Student: The target is a bacterial type II toxin-antitoxin system RelE/ParE family toxin.

Target sequence: MFRCTEIGTIGCQGRDCVTGKIVRVLFYRTANGREPVKEWLLSLSKDDRSLIGTDLKTVEYGWPLGMPLVRGFSGKANSDLWEVRSDLSGGRIARVIFTMFRGDMVLLNGFIKKTQRTPDQELKKARDRKKDLV

Starting nanobody, numbered sequentially: QVQLVESGGGLVQVGGSLRLSCVVSGSIDSPYNTGWYRQAPGKRREMVADILGGGRKLYAGSVKGRFTISRDNAKKTSYLQMNNVKPEDTGVYYCRLIDEVFYWGQGTQVTVSS

In silico complex, binder last:
């Protein structure tokens, strides 16, 4: 989904050069080889997918980042979980929950927030998937 | 082909102000994120300020309250207004744009002198 084509690298010389991505975005994969976040992104409209993808790329090249784009979660059960927050049309907010694993950003769950829906179920999904990483 | 052209860098005294500009040439589709990064000699690149596709802005803590990022979509130009500059603001400032792919400018030098 998130292809990266480097147009140019500014001032890139040796080991300390700024060449591109700070972290690499990876999709969580189930034992069956499915990638739920990728499937979710592909199910969205082109406009929604594009907004989310652009924000994910911004994290790839700028990590670590904070609000309003990225936030962490409170509580020990949510240690090492963060979310990327993307503003969509109509006041909707897409949230993509991720963890850092072996220096890479692994996308664990994605959803579009509505005020009547509890985020605890989506956060639990991310915690369970994080446990699958080895 | 998209190119980013930076301008406005140079020498500025401590406490002074400077405005950087980044003009995008070429065609850009859909909402895009654009921003400014800097790198001092011997240090890692750091984000300075970003404008997301929806208009939200983010700033590094070290520049919050002193720097302001803005964008003129009609002119395809982003601006970084640097106020009350400090010696630690010295470095090469790069304009960066992300849509489907990413683009970097060539960089413009900012030097803060006492």
């Amino acid at each position: 989904m998130f292809r990266c084509t480097e147009i140019g690298t500014i001032g890139c010389q040796g080991r300390d050069c700024v060449t591109g991505k700070i972290v690499r975005v990876l999709f969580y994969r189930t034992a069956n080889g499915r990638e739920p976040v990728k499937e979710w992104l592909l199910s969205l409209s082109k406009d929604d997918r594009s907004l989310i993808g652009t924000d994910l790329k911004t994290v790839e090249y700028g990590w670590p980042l904070g609000m309003p784009l990225v936030r962490g979660f409170s509580g020990k059960a949510n240690s090492d979980l963060w979310e990327v927050r993307s503003d969509l049309s109509g006041g909707r907010i897409a949230r993509v929950i991720f963890t850092m694993f072996r220096g890479d950003m692994v996308l664990l769950n994605g959803f579009i927030k509505k005020t009547q829906r509890t985020p605890d179920q989506e956060l639990k999904k991310a915690r369970d998937r994080k446990k699958d990483l080895v | 082909q998209v190119q980013l052209v930076e301008s406005g860098g140079g020498l500025v005294q401590v406490g002074g102000s400077l405005r950087l500009s980044c003009v995008v040439s070429g065609s850009i589709d859909s909402p895009y994120n654009t921003g400014w990064y800097r790198q001092a000699p011997g240090k890692r690149r750091e984000m300075v300020a970003d404008i997301l596709g929806g208009g939200r802005k983010l700033y590094a803590g070290s520049v919050k309250g002193r720097f302001t990022i803005s964008r003129d979509n009609a002119k395809k130009t982003s601006y970084l207004q640097m106020n009350n500059v400090k010696p630690e603001d010295t470095g090469v400032y790069y304009c960066r744009l992300i849509d489907e792919v990413f683009y970097w400018g060539q960089g413009t030098q900012v030097t803060v002198s006492s």

All structures and effects here are predictions, and none rests on a binding measurement.

What does serine in place of the binder's Arg56 do?

Tutor: Predicted affinity decreases sharply. This CDR2 arginine forms a salt bridge with target Asp87 and hydrogen-bonds to the backbone of Pro68 and Arg85. Serine, short and neutral, yields no reliable pose, suggesting that a long, positive side chain matters here.

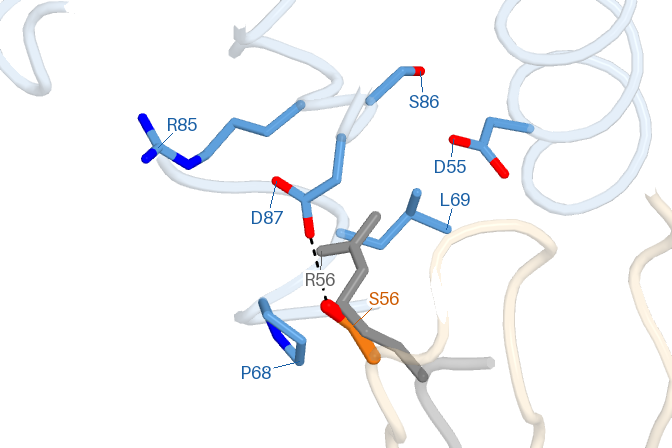
Serine in place of Arg56 near target Pro68, Arg85 and Asp87, with the old side chain gray, the new orange and target residues blue. These views use one predicted model apiece and draw its polar contacts as dashes; a bond that most other predictions lack is treated as absent in the text.

Student: And alanine in place of Asp99, in CDR3?

Tutor: The modelled interface improves, making this the incumbent. The pose shifts, and the backbone keeps its hydrogen bond to target Lys57 but loses one to Thr54. That explains no gain, though shedding the negative charge may help.

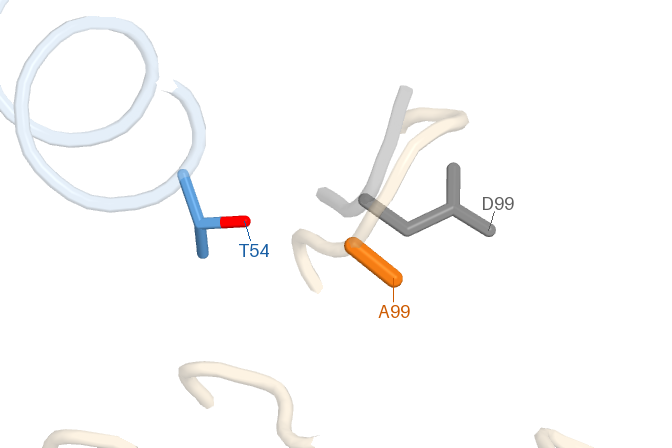
Alanine in place of Asp99, beside target Thr54.

Student: Phenylalanine in place of Pro31, in CDR1?

Tutor: It is predicted to bind worse. The ring adds target Asp47 to proline's contact with Leu51, but the binder moves and its Ile98 leaves target Thr58, perhaps outweighing the addition.

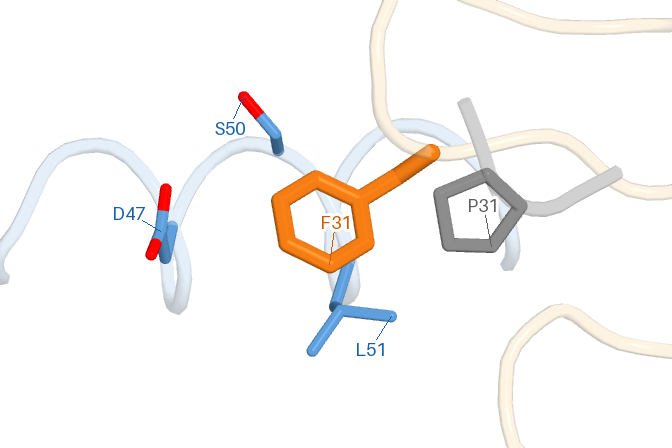
Phenylalanine in place of Pro31, near target Asp47 and Leu51.

Student: What about phenylalanine in place of Leu58, with tyrosine in place of Phe102?

Tutor: Predicted affinity is far lower. In the incumbent, CDR2's Leu58 rests against target Leu65, and CDR3's Phe102 against target Tyr61. The variant finds no dependable pose. Either larger side chain could be responsible.

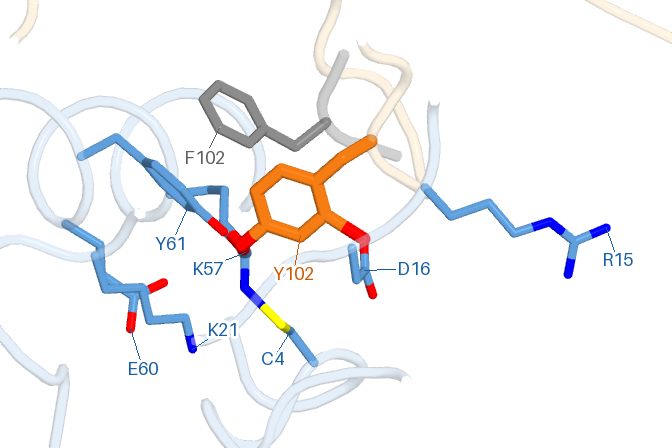
Tyrosine in place of Phe102, near target Lys57, Glu60 and Tyr61.

Student: Leucine in place of Gly54, in CDR2?

Tutor: This is expected to enhance affinity, and it is carried forward. Glycine has no consistent contact, whereas leucine reaches target Leu51, Asp87 and Leu88. Covering those leucines probably more than repays the two hydrogen bonds that binder Arg56 loses as the pose adjusts.

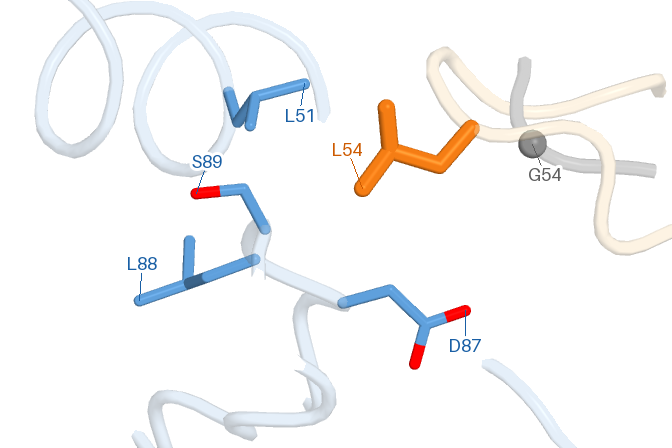
Leucine in place of Gly54, near target Leu51, Asp87 and Leu88.

Student: Tyrosine in place of Leu52 and glutamate in place of Leu54, both in CDR2?

Tutor: The modelled interface deteriorates badly, with no credible pose. Binder Leu52 only grazes target Asp55 and Leu69, but tyrosine may need too much room. Glutamate would bring negative charge beside target Asp87 and two leucines. This step cannot separate the effects.

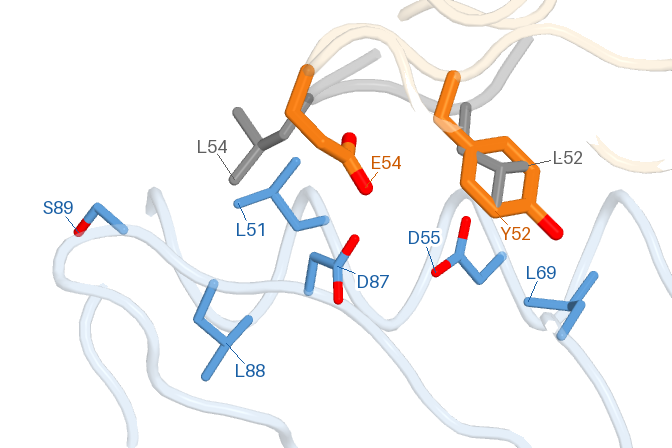
Tyrosine in place of Leu52 and glutamate in place of Leu54, overlaid on the earlier pose near target Leu51, Asp55, Leu69 and Asp87.

Student: In CDR3, leucine in place of Ile98 and aspartate in place of Tyr103?

Tutor: The pair is predicted to bind much worse. Isoleucine lies against target Thr54, Lys57 and Thr58, while leucine keeps only Thr58. The binder shifts and loses contacts with target Tyr61, Leu65 and Leu69, despite gains elsewhere. Neither residue at 103 steadily touches the target, but aspartate could act indirectly.

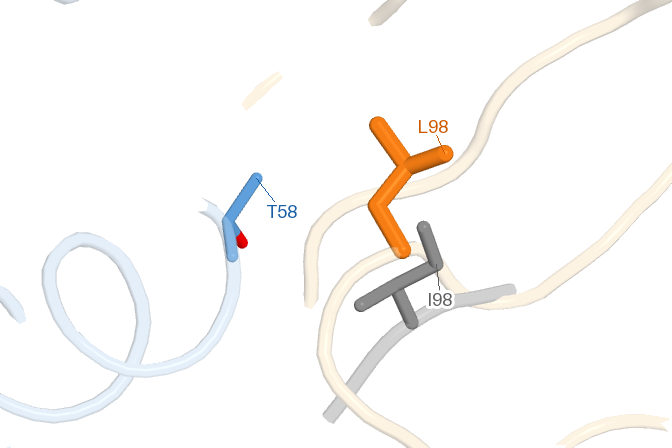
Leucine in place of Ile98 beside target Thr58, with the old binder overlaid on the new pose.

Student: Phenylalanine in place of Pro31 again, now with leucine in place of Phe102?

Tutor: Predicted affinity increases, and both enter the incumbent. Phe31 touches target Asp47 and Leu51, and Leu102 keeps the contact with target Tyr61, though binder Tyr37 loses its hydrogen bond there. Phe31 hurt earlier, so the gain may reflect Leu102, the pairing, or the presence now of Leu54.

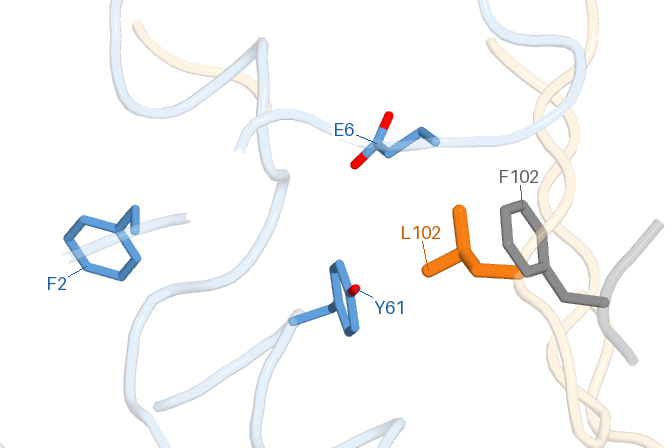
Leucine in place of Phe102, near target Phe2, Glu6 and Tyr61.

Student: In CDR2, glutamine in place of Asp50 and arginine in place of Leu52?

Tutor: Together they are expected to reduce affinity greatly. Position 50 still just brushes target Thr58. Arginine gains salt bridges to target Asp55 and Asp87, but the binder moves, and its Phe31 loses target Asp47 and Leu51. The new charge pairs may come at the expense of overall fit.

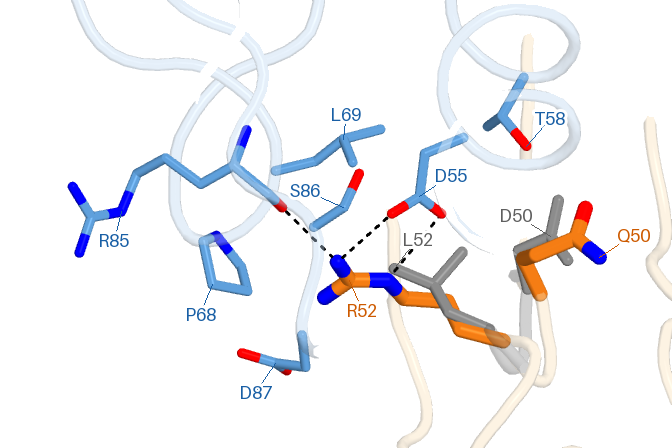
Arginine in place of Leu52 and glutamine in place of Asp50, near target Asp55, Thr58 and Asp87.

Student: Isoleucine in place of Leu58, with phenylalanine in place of Leu102?

Tutor: Predicted affinity is lower. Position 58, which now sits against target Pro68 and Leu69, keeps both partners, and Phe102 adds target Cys12 to Tyr61. The contacts leave the decline unexplained.

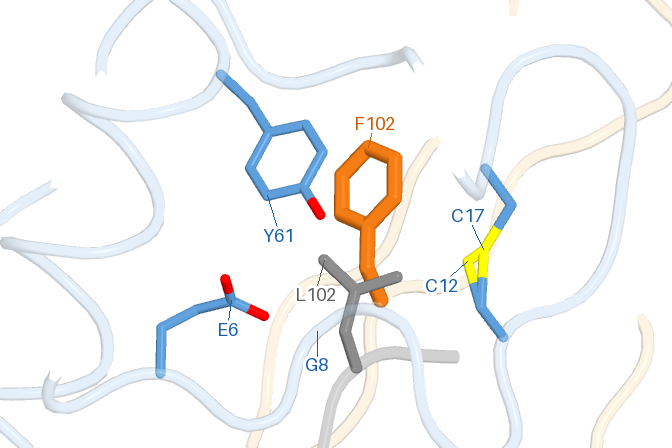
Phenylalanine in place of Leu102, near target Cys12 and Tyr61.

Student: Methionine in place of Leu52, with isoleucine in place of Leu102?

Tutor: Predicted affinity is about the same, so the incumbent stays. Methionine settles against target Leu69 and isoleucine keeps Tyr61. Binder Arg45 gains contacts while binder Asn33 loses a hydrogen bond. These similar hydrophobic side chains seem tolerated together.

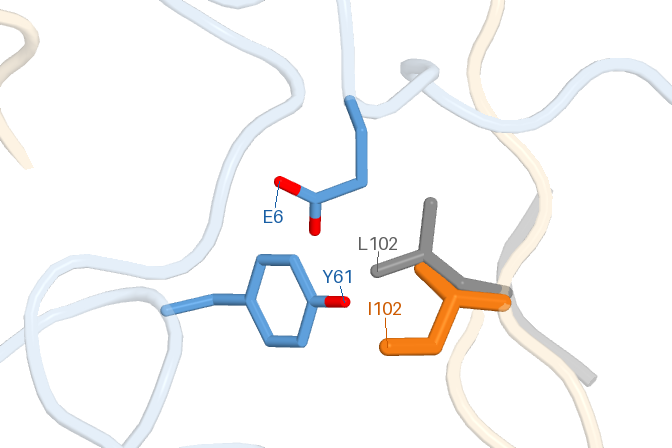
Isoleucine in place of Leu102, near target Glu6 and Tyr61.

Student: Alanine in place of Leu58?

Tutor: The modelled interface deteriorates. Alanine still touches target Pro68 but loses Leu69, so leucine's longer reach over this hydrophobic loop seems useful.

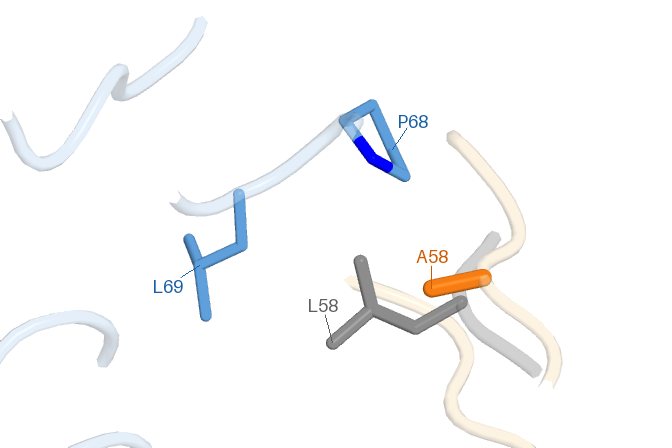
Alanine in place of Leu58, near target Pro68 and Leu69.

Student: Asparagine in place of Ala99?

Tutor: Predicted affinity hardly changes, and alanine stays. Both only skim target Thr54 and Lys57, though binder Asn33 loses its bond to the Thr54 backbone. Asparagine resembles aspartate without the charge, supporting the idea that charge was the original drawback.

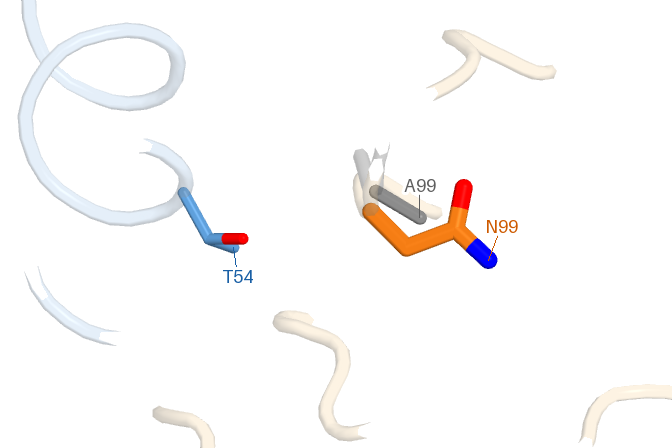
Asparagine in place of Ala99, beside target Thr54.

Student: Tyrosine in place of Leu52, on its own?

Tutor: It is predicted to bind far worse. Where leucine makes only light contact, tyrosine presses against target Pro68 and Leu69 and hydrogen-bonds to the Leu69 backbone. The pose shifts, so the bulky ring may be displacing the binder from a better seat.

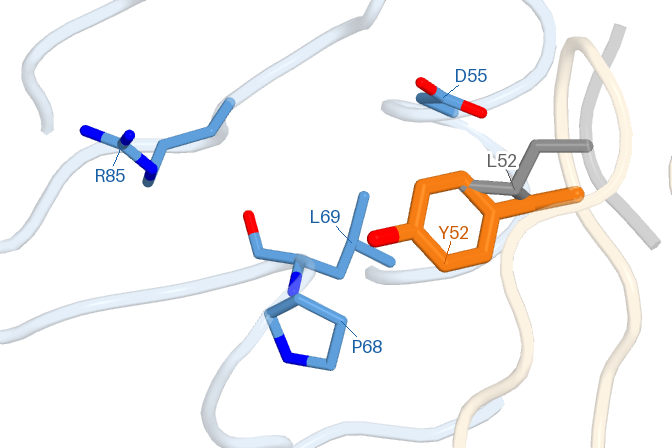
Tyrosine in place of Leu52, near target Asp55, Pro68 and Leu69.

Student: Proline in place of Ile98?

Tutor: Predicted affinity decreases steeply. Proline loses target Thr54 and scarcely reaches Lys57 and Thr58. In the altered pose, binder Tyr32 gains contacts, but Phe31 loses both of its own. Proline's constrained backbone may also distort CDR3.

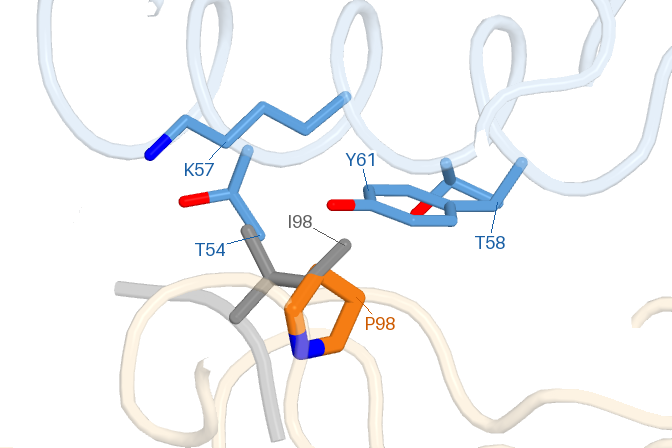
Proline in place of Ile98, near target Thr54, Lys57 and Thr58.

Student: Lysine in place of Arg56?

Tutor: The modelled interface is about as good, and arginine remains. Despite a shift in pose, lysine preserves the contact with target Pro68 and the salt bridge to Asp87. Set beside serine, this suggests that length and positive charge are what count.

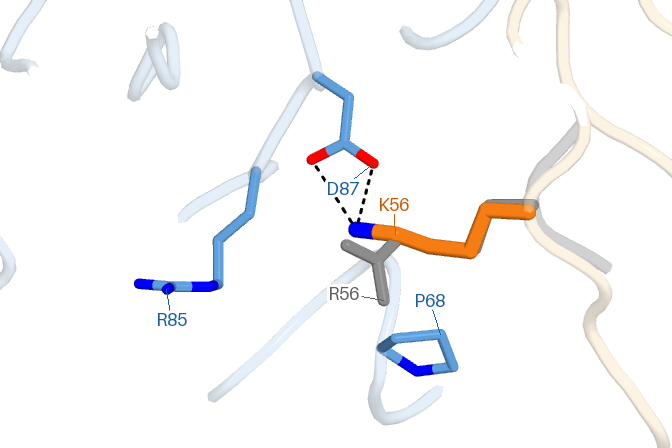
Lysine in place of Arg56, near target Pro68 and Asp87.

Student: Glycine in place of both Asn33 and Leu58?

Tutor: That is expected to reduce affinity severely, and no trustworthy pose emerges. CDR1's Asn33 hydrogen-bonds to target Asp55, Thr58 and the Thr54 backbone, while Leu58 covers target Pro68 and Leu69. Both side chains disappear at once, so neither takes sole blame.

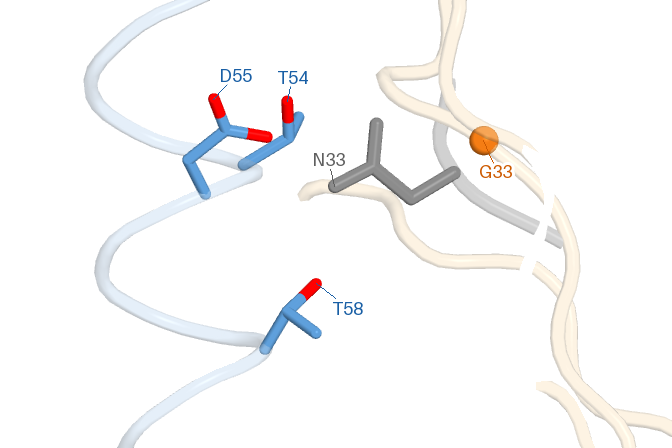
Glycine in place of Asn33, overlaid on the earlier pose near target Thr54, Asp55 and Thr58.

Student: Threonine in place of Ile98?

Tutor: Predicted affinity is essentially level, leaving the incumbent in place. Threonine keeps target Thr54 and Lys57 but loses Thr58, while binder Leu102 gains target Lys57. Like isoleucine, and unlike leucine or proline, threonine branches at its beta carbon, a shape that may suit this helix.

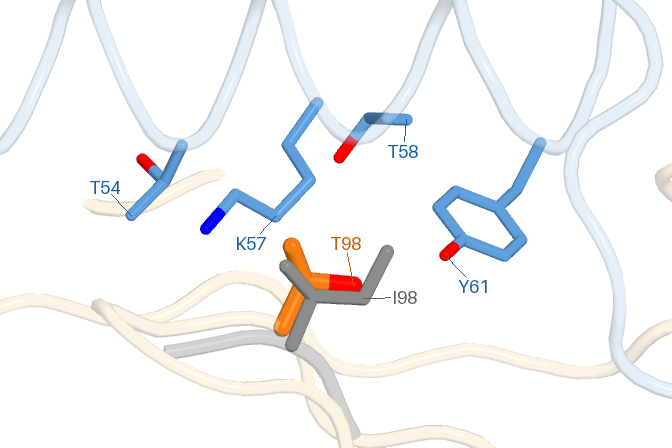
Threonine in place of Ile98, near target Thr54, Lys57 and Thr58.

Student: Which design is best overall?

Tutor: The incumbent carrying Phe31, Leu54, Ala99 and Leu102, which is predicted to bind far better than the start, with a confidently modelled interface.

Final sequence: QVQLVESGGGLVQVGGSLRLSCVVSGSIDSFYNTGWYRQAPGKRREMVADILGLGRKLYAGSVKGRFTISRDNAKKTSYLQMNNVKPEDTGVYYCRLIAEVLYWGQGTQVTVSS

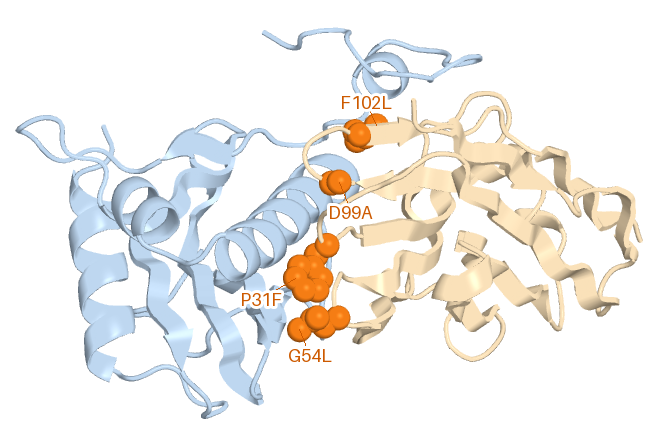
The final complex, with the target pale blue, the binder pale orange and side chains differing from the start as orange spheres.

Student: So what does this target want from a binder?

Tutor: The predictions favor a long, positive side chain at binder position 56, facing target Asp87, flanked by leucine at 54 over target Leu51 and Leu88 and leucine at 58 over target Pro68 and Leu69. Along the target helix bearing Thr54 and Thr58, the best model has hydrogen-bonding Asn33 and beta-branched Ile98. Hydrophobic Phe31, Met47 and Leu102 meet target Leu51, Leu65 and Tyr61 respectively, though Phe31 hurt when introduced alone.

In the binder, the predictions favor a neutral residue at 99 and a modest hydrophobic one at 52. They argue against tyrosine at 52, proline at 98 and short side chains at 56 or 58, and against trusting extra contacts without checking what the rest of the interface loses.